# Side chains at a minibinder's interface with an RNA ligase

Target, the 2'-5' RNA ligase from Pedobacter: MSKVYSIAIYPDISIMKKVKAMKDELASFTGWFGSRNSKAHVTICECNAVGERELLGIKSLLQKLCATESALNLTFDHIGIYENKVNGVVCLLPNKESENMLKPLMKRIRKSMKVKLVPGSSNPHITIGRKLNNEQLSLARELFINTEVSLNFICDRIVLRVREDQTQFAVIDEFVFQGKPLMPIDEQLSMF

Starting binder, 64 residues: MSVREQLESVARRLAKKGFTEEIAMEVLAHLAERLARDPEEAKKELAKARKKLKKELKKEEKKQ

A model of the two together, with the target as the first chain:
């Protein structure tokens, strides 16, 4: 049994719909690509199957970490297109302020994982497509080069997900941020 | 950048990348629908983009 565990952030439904529309648009010209059928998310980290004792320990550490985390107001406002001769990527990227809040959170979570992590990017992003060849990436560039995006949501939790082999990830737990709440909410959003 | 300028730039880049007229026209038609105010503008600008694409494809055909 080959399981992969993932710690991730899900944006709200409006962002999931917008990302799905972008994936559908791209696929209509390119055909299938990696992440074609996945829900929009920010991956924090992944690890391979661990024993039940290690998994319970991870959940306990995440609960403890999230007890002191505050909700984040995040904005993803531009598209990244990255060539890799083997695997091209199209993704949504956070603005500077959101990046500055997300990176430290991701680092804290990664350090609290007392298991070996799968290699991955420390740069927060929402994947639209991966494993794009050069032709597909050229089409993606033309479809998205002048697309304006501004996708805002409140990040108040992380999810633990699992998949077996090459299936889609399924959520098996959530960890709600329970630190200083967004109170007053107007203060954080408006910065009054 | 105007709708015309955007579509002509796309046509030039797709021709240089070696896409067929058929594939490039599918992309241009999609973008014209997205960028234009209404279907009549989309039709007009797509026709102009097709002319530009044909010119660019002839240029690429003459190259090695």
């Amino acid at each position: 049994m080959s399981k992969v565990y993932s710690i991730a952030i899900y944006p709200d439904i409006s962002i999931m719909k917008k990302v799905k529309a972008m994936k559908d648009e791209l696929a209509s010209f390119t055909g299938w690509f990696g992440s074609r059928n996945s829900k929009a998310h920010v991956t924090i980290c992944e690890c391979n199957a661990v024993g039940e004792r290690e998994l319970l320990g991870i959940k306990s550490l995440l609960q403890k970490l999230c007890a002191t985390e505050s909700a984040l107001n995040l904005t993803f406002d531009h598209i990244g297109i990255y060539e890799n001769k083997v695997n091209g990527v199209v993704c949504l990227l956070p603005n500077k302020e959101s990046e500055n809040m997300l990176k430290p959170l991701m680092k804290r979570i990664r350090k609290s994982m007392k298991v070996k992590l799968v290699p991955g990017s420390s740069n927060p992003h929402i994947t639209i497509g991966r494993k794009l060849n050069n032709e597909q990436l050229s089409l993606a560039r033309e479809l998205f080069i002048n697309t304006e995006v501004s996708l805002n949501f409140i990040c108040d939790r992380i999810v633990l997900r699992v998949r077996e082999d090459q299936t889609q990830f399924a959520v098996i737990d959530e960890f709600v941020f329970q630190g200083k709440p967004l109170m007053p909410i107007d203060e954080q959003l408006s910065m009054f | 950048m105007s709708v015309r300028e955007q579509l002509e730039s796309v046509a030039r880049r797709l021709a240089k990348k070696g896409f067929t007229e058929e594939i490039a026209m599918e992309v241009l038609a999609h973008l014209a629908e997205r960028l234009a105010r209404d279907p009549e503008e989309a039709k007009k600008e797509l026709a102009k983009a097709r002319k530009k694409l044909k010119k660019e494809l002839k240029k690429e055909e003459k190259k090695q």

The site comprises target helix residues E25, S28, F29, E135, S138, L139 and E142 to F144, plus the loop from I145 to T147. The binder faces it with helices 1 and 2 and the loop between them.

All structures and outcomes here are a structural model's predictions, plausible but unverified by measurement. Each mutant is made from, and compared with, the reference: the best design so far. Changes always refer to binder residues.

## Nonpolar side chains facing the target helices

Does L31→T tend to improve or spoil binding?

Result: It is predicted to spoil it badly. In helix 2, L31 only grazes target E142 and L143, yet with threonine the model cannot place the binder reliably. A short, polar, β-branched residue may support this helix less well.

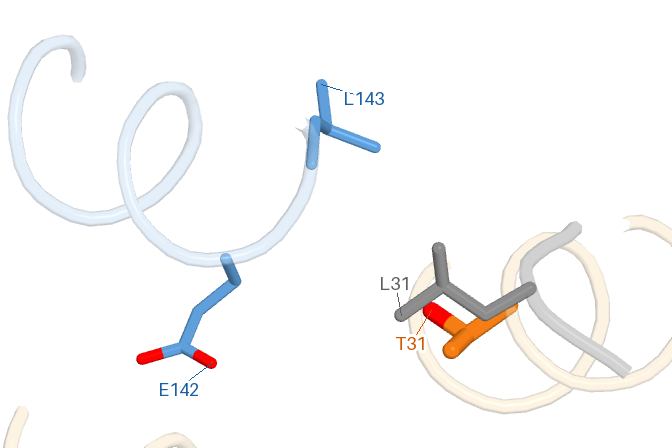
L31→T overlaid on the reference pose near target E142 and L143, with the old side chain gray, the new one orange and target residues blue. Only one of the repeated predictions is pictured each time, with dashes for its possible hydrogen bonds; a bond that most other predictions lack is treated as absent in the text.

Does L14→I + E26→G + V27→M damage the interface?

Result: Yes, predicted binding suffers greatly, and no dependable pose emerges. In the reference, L14 of helix 1 rests against target E142, while in helix 2, V27 sits against target F29 and E26 skims it. Altered packing or a helix loosened by glycine could be responsible, but no change is isolated.

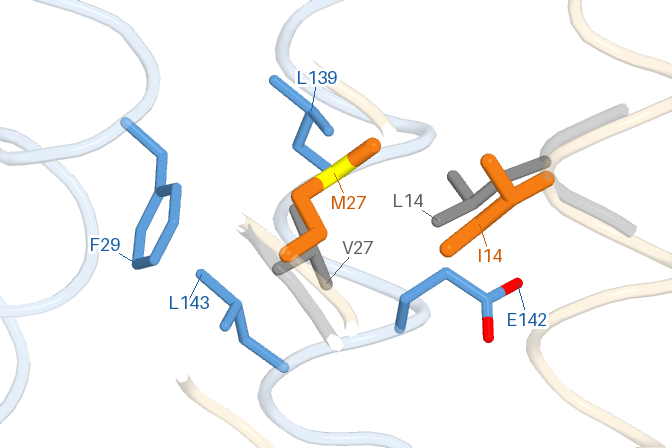
V27→M and L14→I overlaid on the reference pose beside target F29, L139, E142 and L143.

If the F19→V mutant were made, would it lose grip?

Result: Yes, its modelled grip loosens. From the binder's loop, F19 spans target E135, S138 and L139, whereas valine misses S138. Binder K17, I23 and E26 gain contacts with S138, L139 and F29 respectively, but these apparently cannot replace the broad ring.

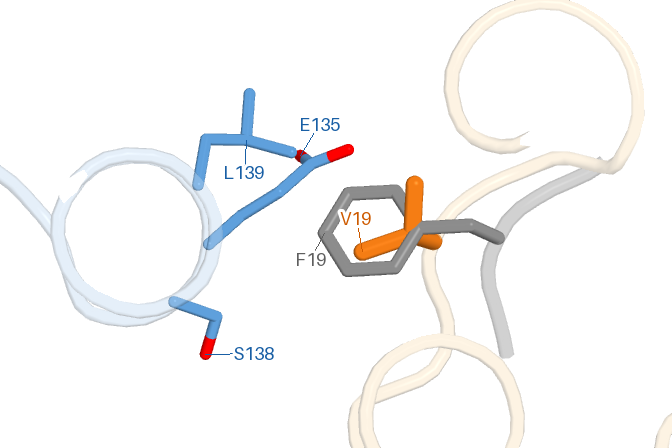
F19→V beside target E135, S138 and L139.

## Along helix 1

With K17→R, would the binder hold on more firmly?

Result: No, the prediction is much less firmly. K17 just brushes target S138, and arginine leaves the pose uncertain. The charge is preserved, so the bulkier tip may be at fault, though the contacts do not settle this.

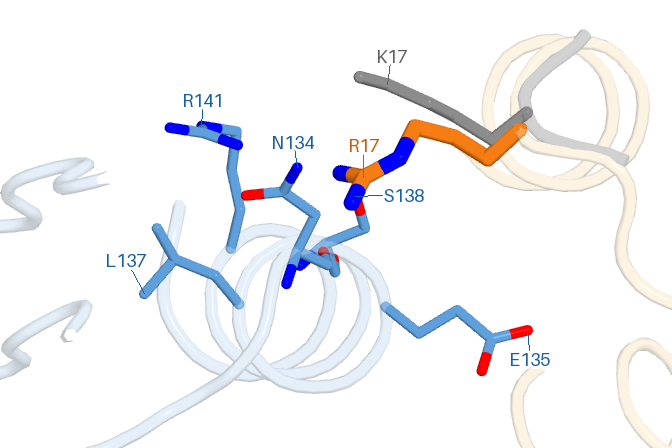
K17→R overlaid on the reference pose near target E135, S138 and R141.

Is Q6→V likely to improve or spoil binding?

Result: It is predicted to improve it, and this mutant becomes the reference. Q6 hydrogen-bonds to target N146, while valine lies against I145. Binder V10 also reaches I145, and V27 and L31 settle onto L143. This nonpolar packing seems to outweigh losing both the hydrogen bond and binder R34's salt bridge to target E25.

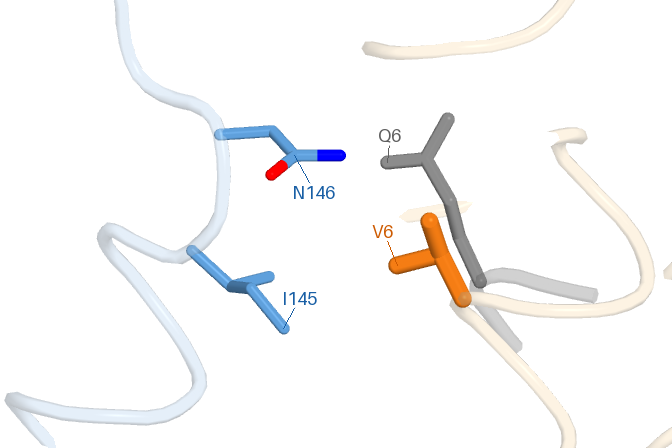
Q6→V beside target I145 and N146.

## Around target L139 and the I145 loop

Does I23→M harm the interface?

Result: Yes, computed binding suffers severely. In helix 2, I23 hardly reaches target L139. Methionine does pack there, but binder V27 loses target L143, so in this setting one contact may come at the expense of a more useful one.

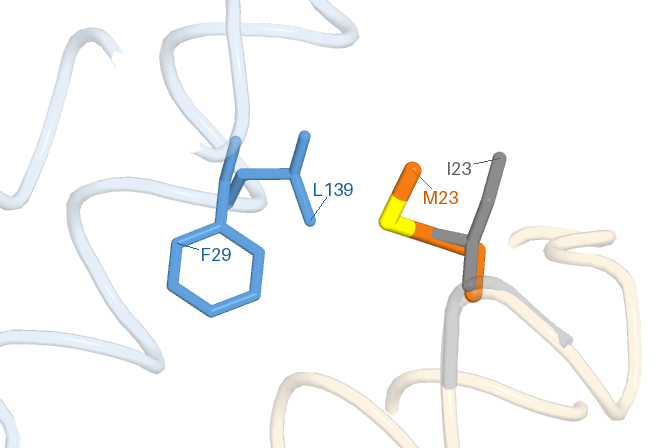
I23→M near target F29 and L139.

Would E26→F + R34→L + L35→V cost the binder its grip?

Result: Yes, the expected grip loosens sharply, with no trustworthy pose. In the reference, E26 and L35 make only glancing contact with target F29 and N146 respectively. R34, also in helix 2, hydrogen-bonds to target T147 and the backbone of L143 and I145. Leucine's side chain cannot do that, a plausible cause, although the other changes may contribute.

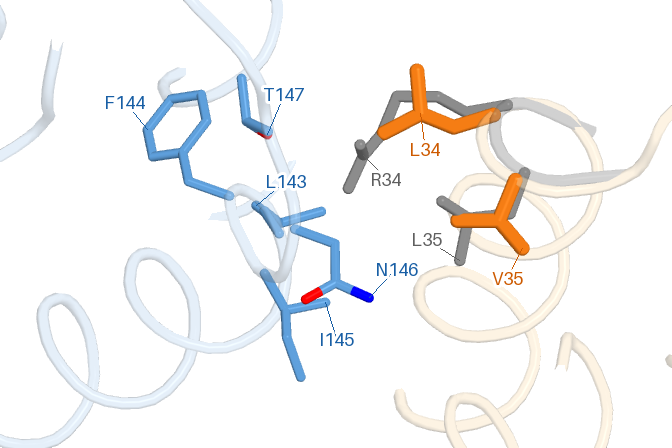
R34→L and L35→V overlaid on the reference pose along target L143 to T147.

Would V6→M give a firmer hold?

Result: No, the predicted hold is far weaker. Methionine keeps valine's contact with target I145 and adds N146, but binder V27 slips off target L143. The longer side chain may shift how the helices sit.

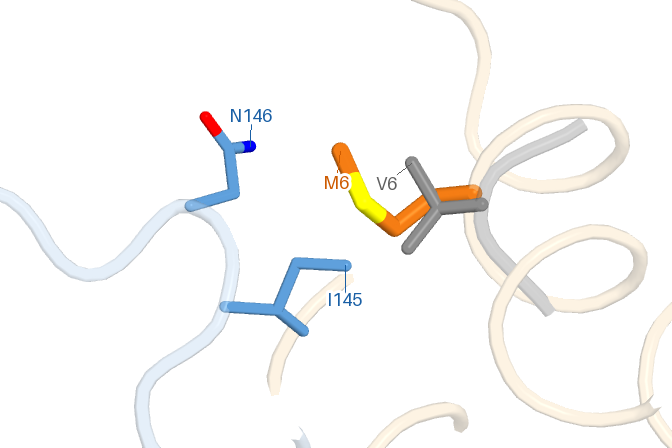
V6→M beside target I145 and N146.

## Opposite target S28, F29 and E142

Does E26→R tend to help or hurt binding?

Result: It is predicted to help greatly, giving a new reference. Glutamate scarcely meets target F29, whereas arginine lies against the ring and hydrogen-bonds to the backbone of target S28. Its long stem and hydrogen-donating tip appear to suit both partners.

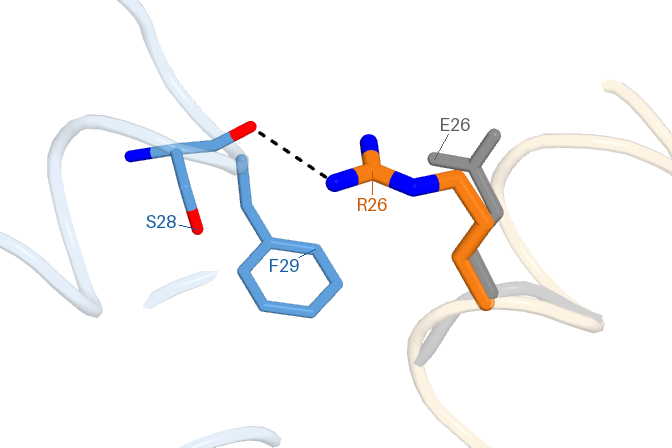
E26→R beside target S28 and F29.

Does R26→F damage the interface?

Result: Yes, modelled binding falls steeply. Phenylalanine still contacts target F29 but cannot donate arginine's hydrogen bond to S28, suggesting that packing alone is insufficient here.

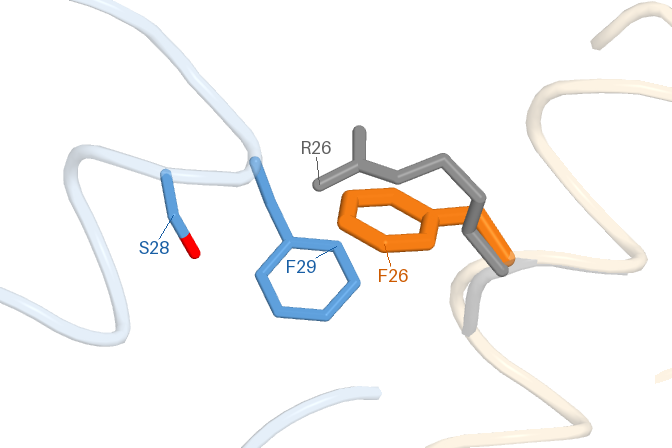
R26→F beside target S28 and F29.

If the R13→L mutant were made, would its grip loosen?

Result: Yes, drastically in the prediction, and the binder's placement becomes uncertain. From helix 1, R13 forms a salt bridge with target E142. Leucine has no charge to offer that carboxylate, which probably explains the loss.

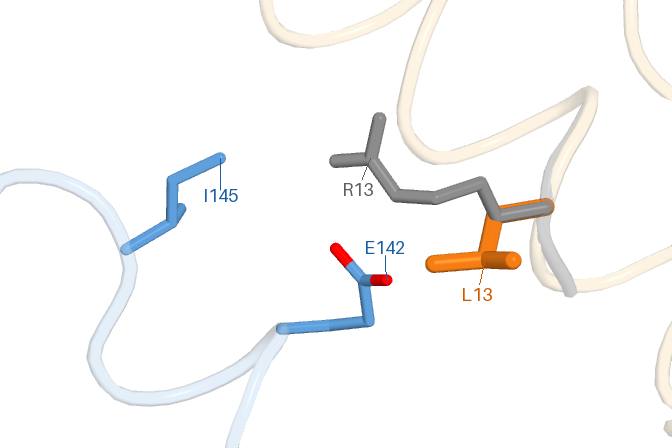
R13→L overlaid on the reference pose near target E142 and I145.

## Helix 2 and its neighbors

With I23→M + E33→K + K48→I, would the binder hold on more firmly?

Result: Yes, the model expects a firmer hold, and all three changes enter the reference. M23 packs against target L139, which isoleucine hardly reaches. Positions 33 (helix 2) and 48 (helix 3) have no consistent target contact before or after. Since I23→M alone fares badly before R26 is present, context seems to matter, and no single change can take the credit.

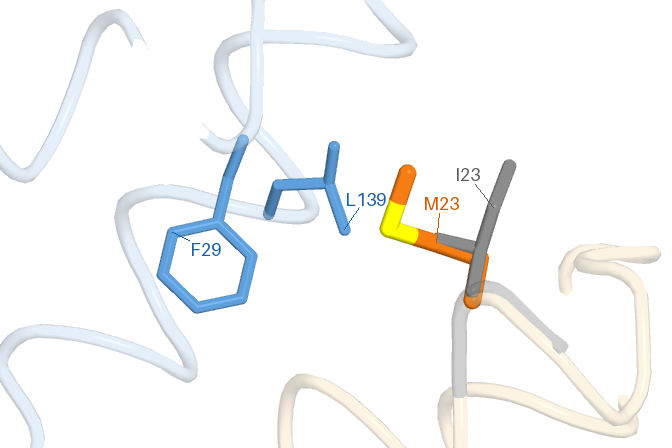
I23→M near target F29 and L139.

Is F19→K + R26→Y + V27→A likely to improve or spoil binding?

Result: It is predicted to spoil it severely, leaving no reliable pose. The changes remove F19's ring from target E135, S138 and L139, replace the arginine bonded to S28, and shorten the side chain touching F29 and L143. Any of these could matter.

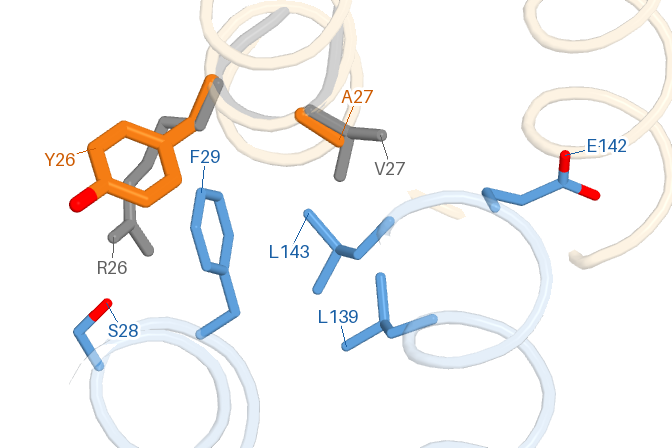
V27→A and R26→Y overlaid on the reference pose near target S28, F29 and L143.

Does H30→R harm the interface?

Result: Yes, predicted binding suffers greatly. H30 nestles against target E25, F29 and L143. Arginine keeps E25 and adds a salt bridge to it but loses the other two, while binder K17 loses a hydrogen bond to target S138. The compact ring's fit seems worth more than the charge pair.

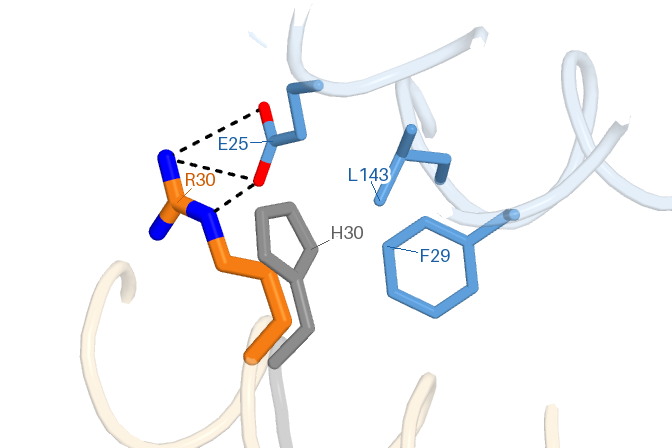
H30→R beside target E25, F29 and L143.

Would the R26→K mutant lose grip?

Result: No, its computed grip stays about the same, and the reference keeps R26. Lysine preserves both the S28 backbone hydrogen bond and the F29 contact, suggesting that either long, positive side chain serves.

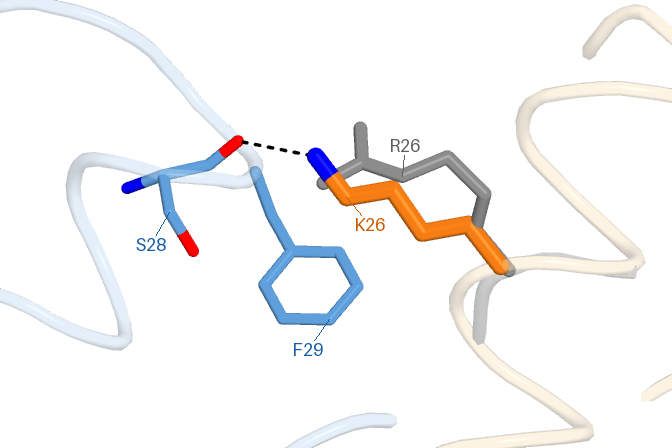
R26→K beside target S28 and F29.

## What this target wants

The best design overall carries Q6→V + I23→M + E26→R + E33→K + K48→I. It has a confidently modelled interface and is predicted to bind far better than the start.

Final binder: MSVREVLESVARRLAKKGFTEEMAMRVLAHLAKRLARDPEEAKKELAIARKKLKKELKKEEKKQ

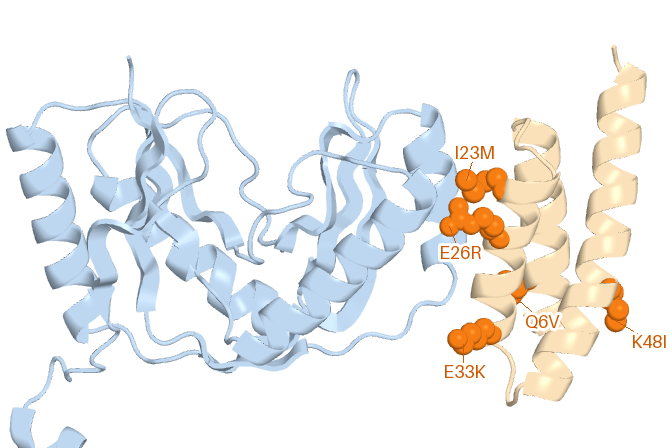
The final complex, with the target pale blue, the binder pale orange and side chains that differ from the start as orange spheres.

The predictions favor a nonpolar center: compact binder V6 on target I145, aromatic F19 across E135, S138 and L139, and V27, H30 and L31 around L143, with V27 and H30 also meeting F29. M23 on L139 is favored only in combination with other changes.

Around that center, they favor long, positive binder side chains: arginine or lysine at 26 for target S28 and F29, R13 for E142, and lysine rather than arginine at 17 for S138. R34 bonds to the stretch from L143 to T147, though it is never changed alone.

They argue against shrinking F19 or L31, lengthening V6, putting purely nonpolar residues at 13 or 26, and gaining a contact or salt bridge at the cost of packing on target F29 and L143.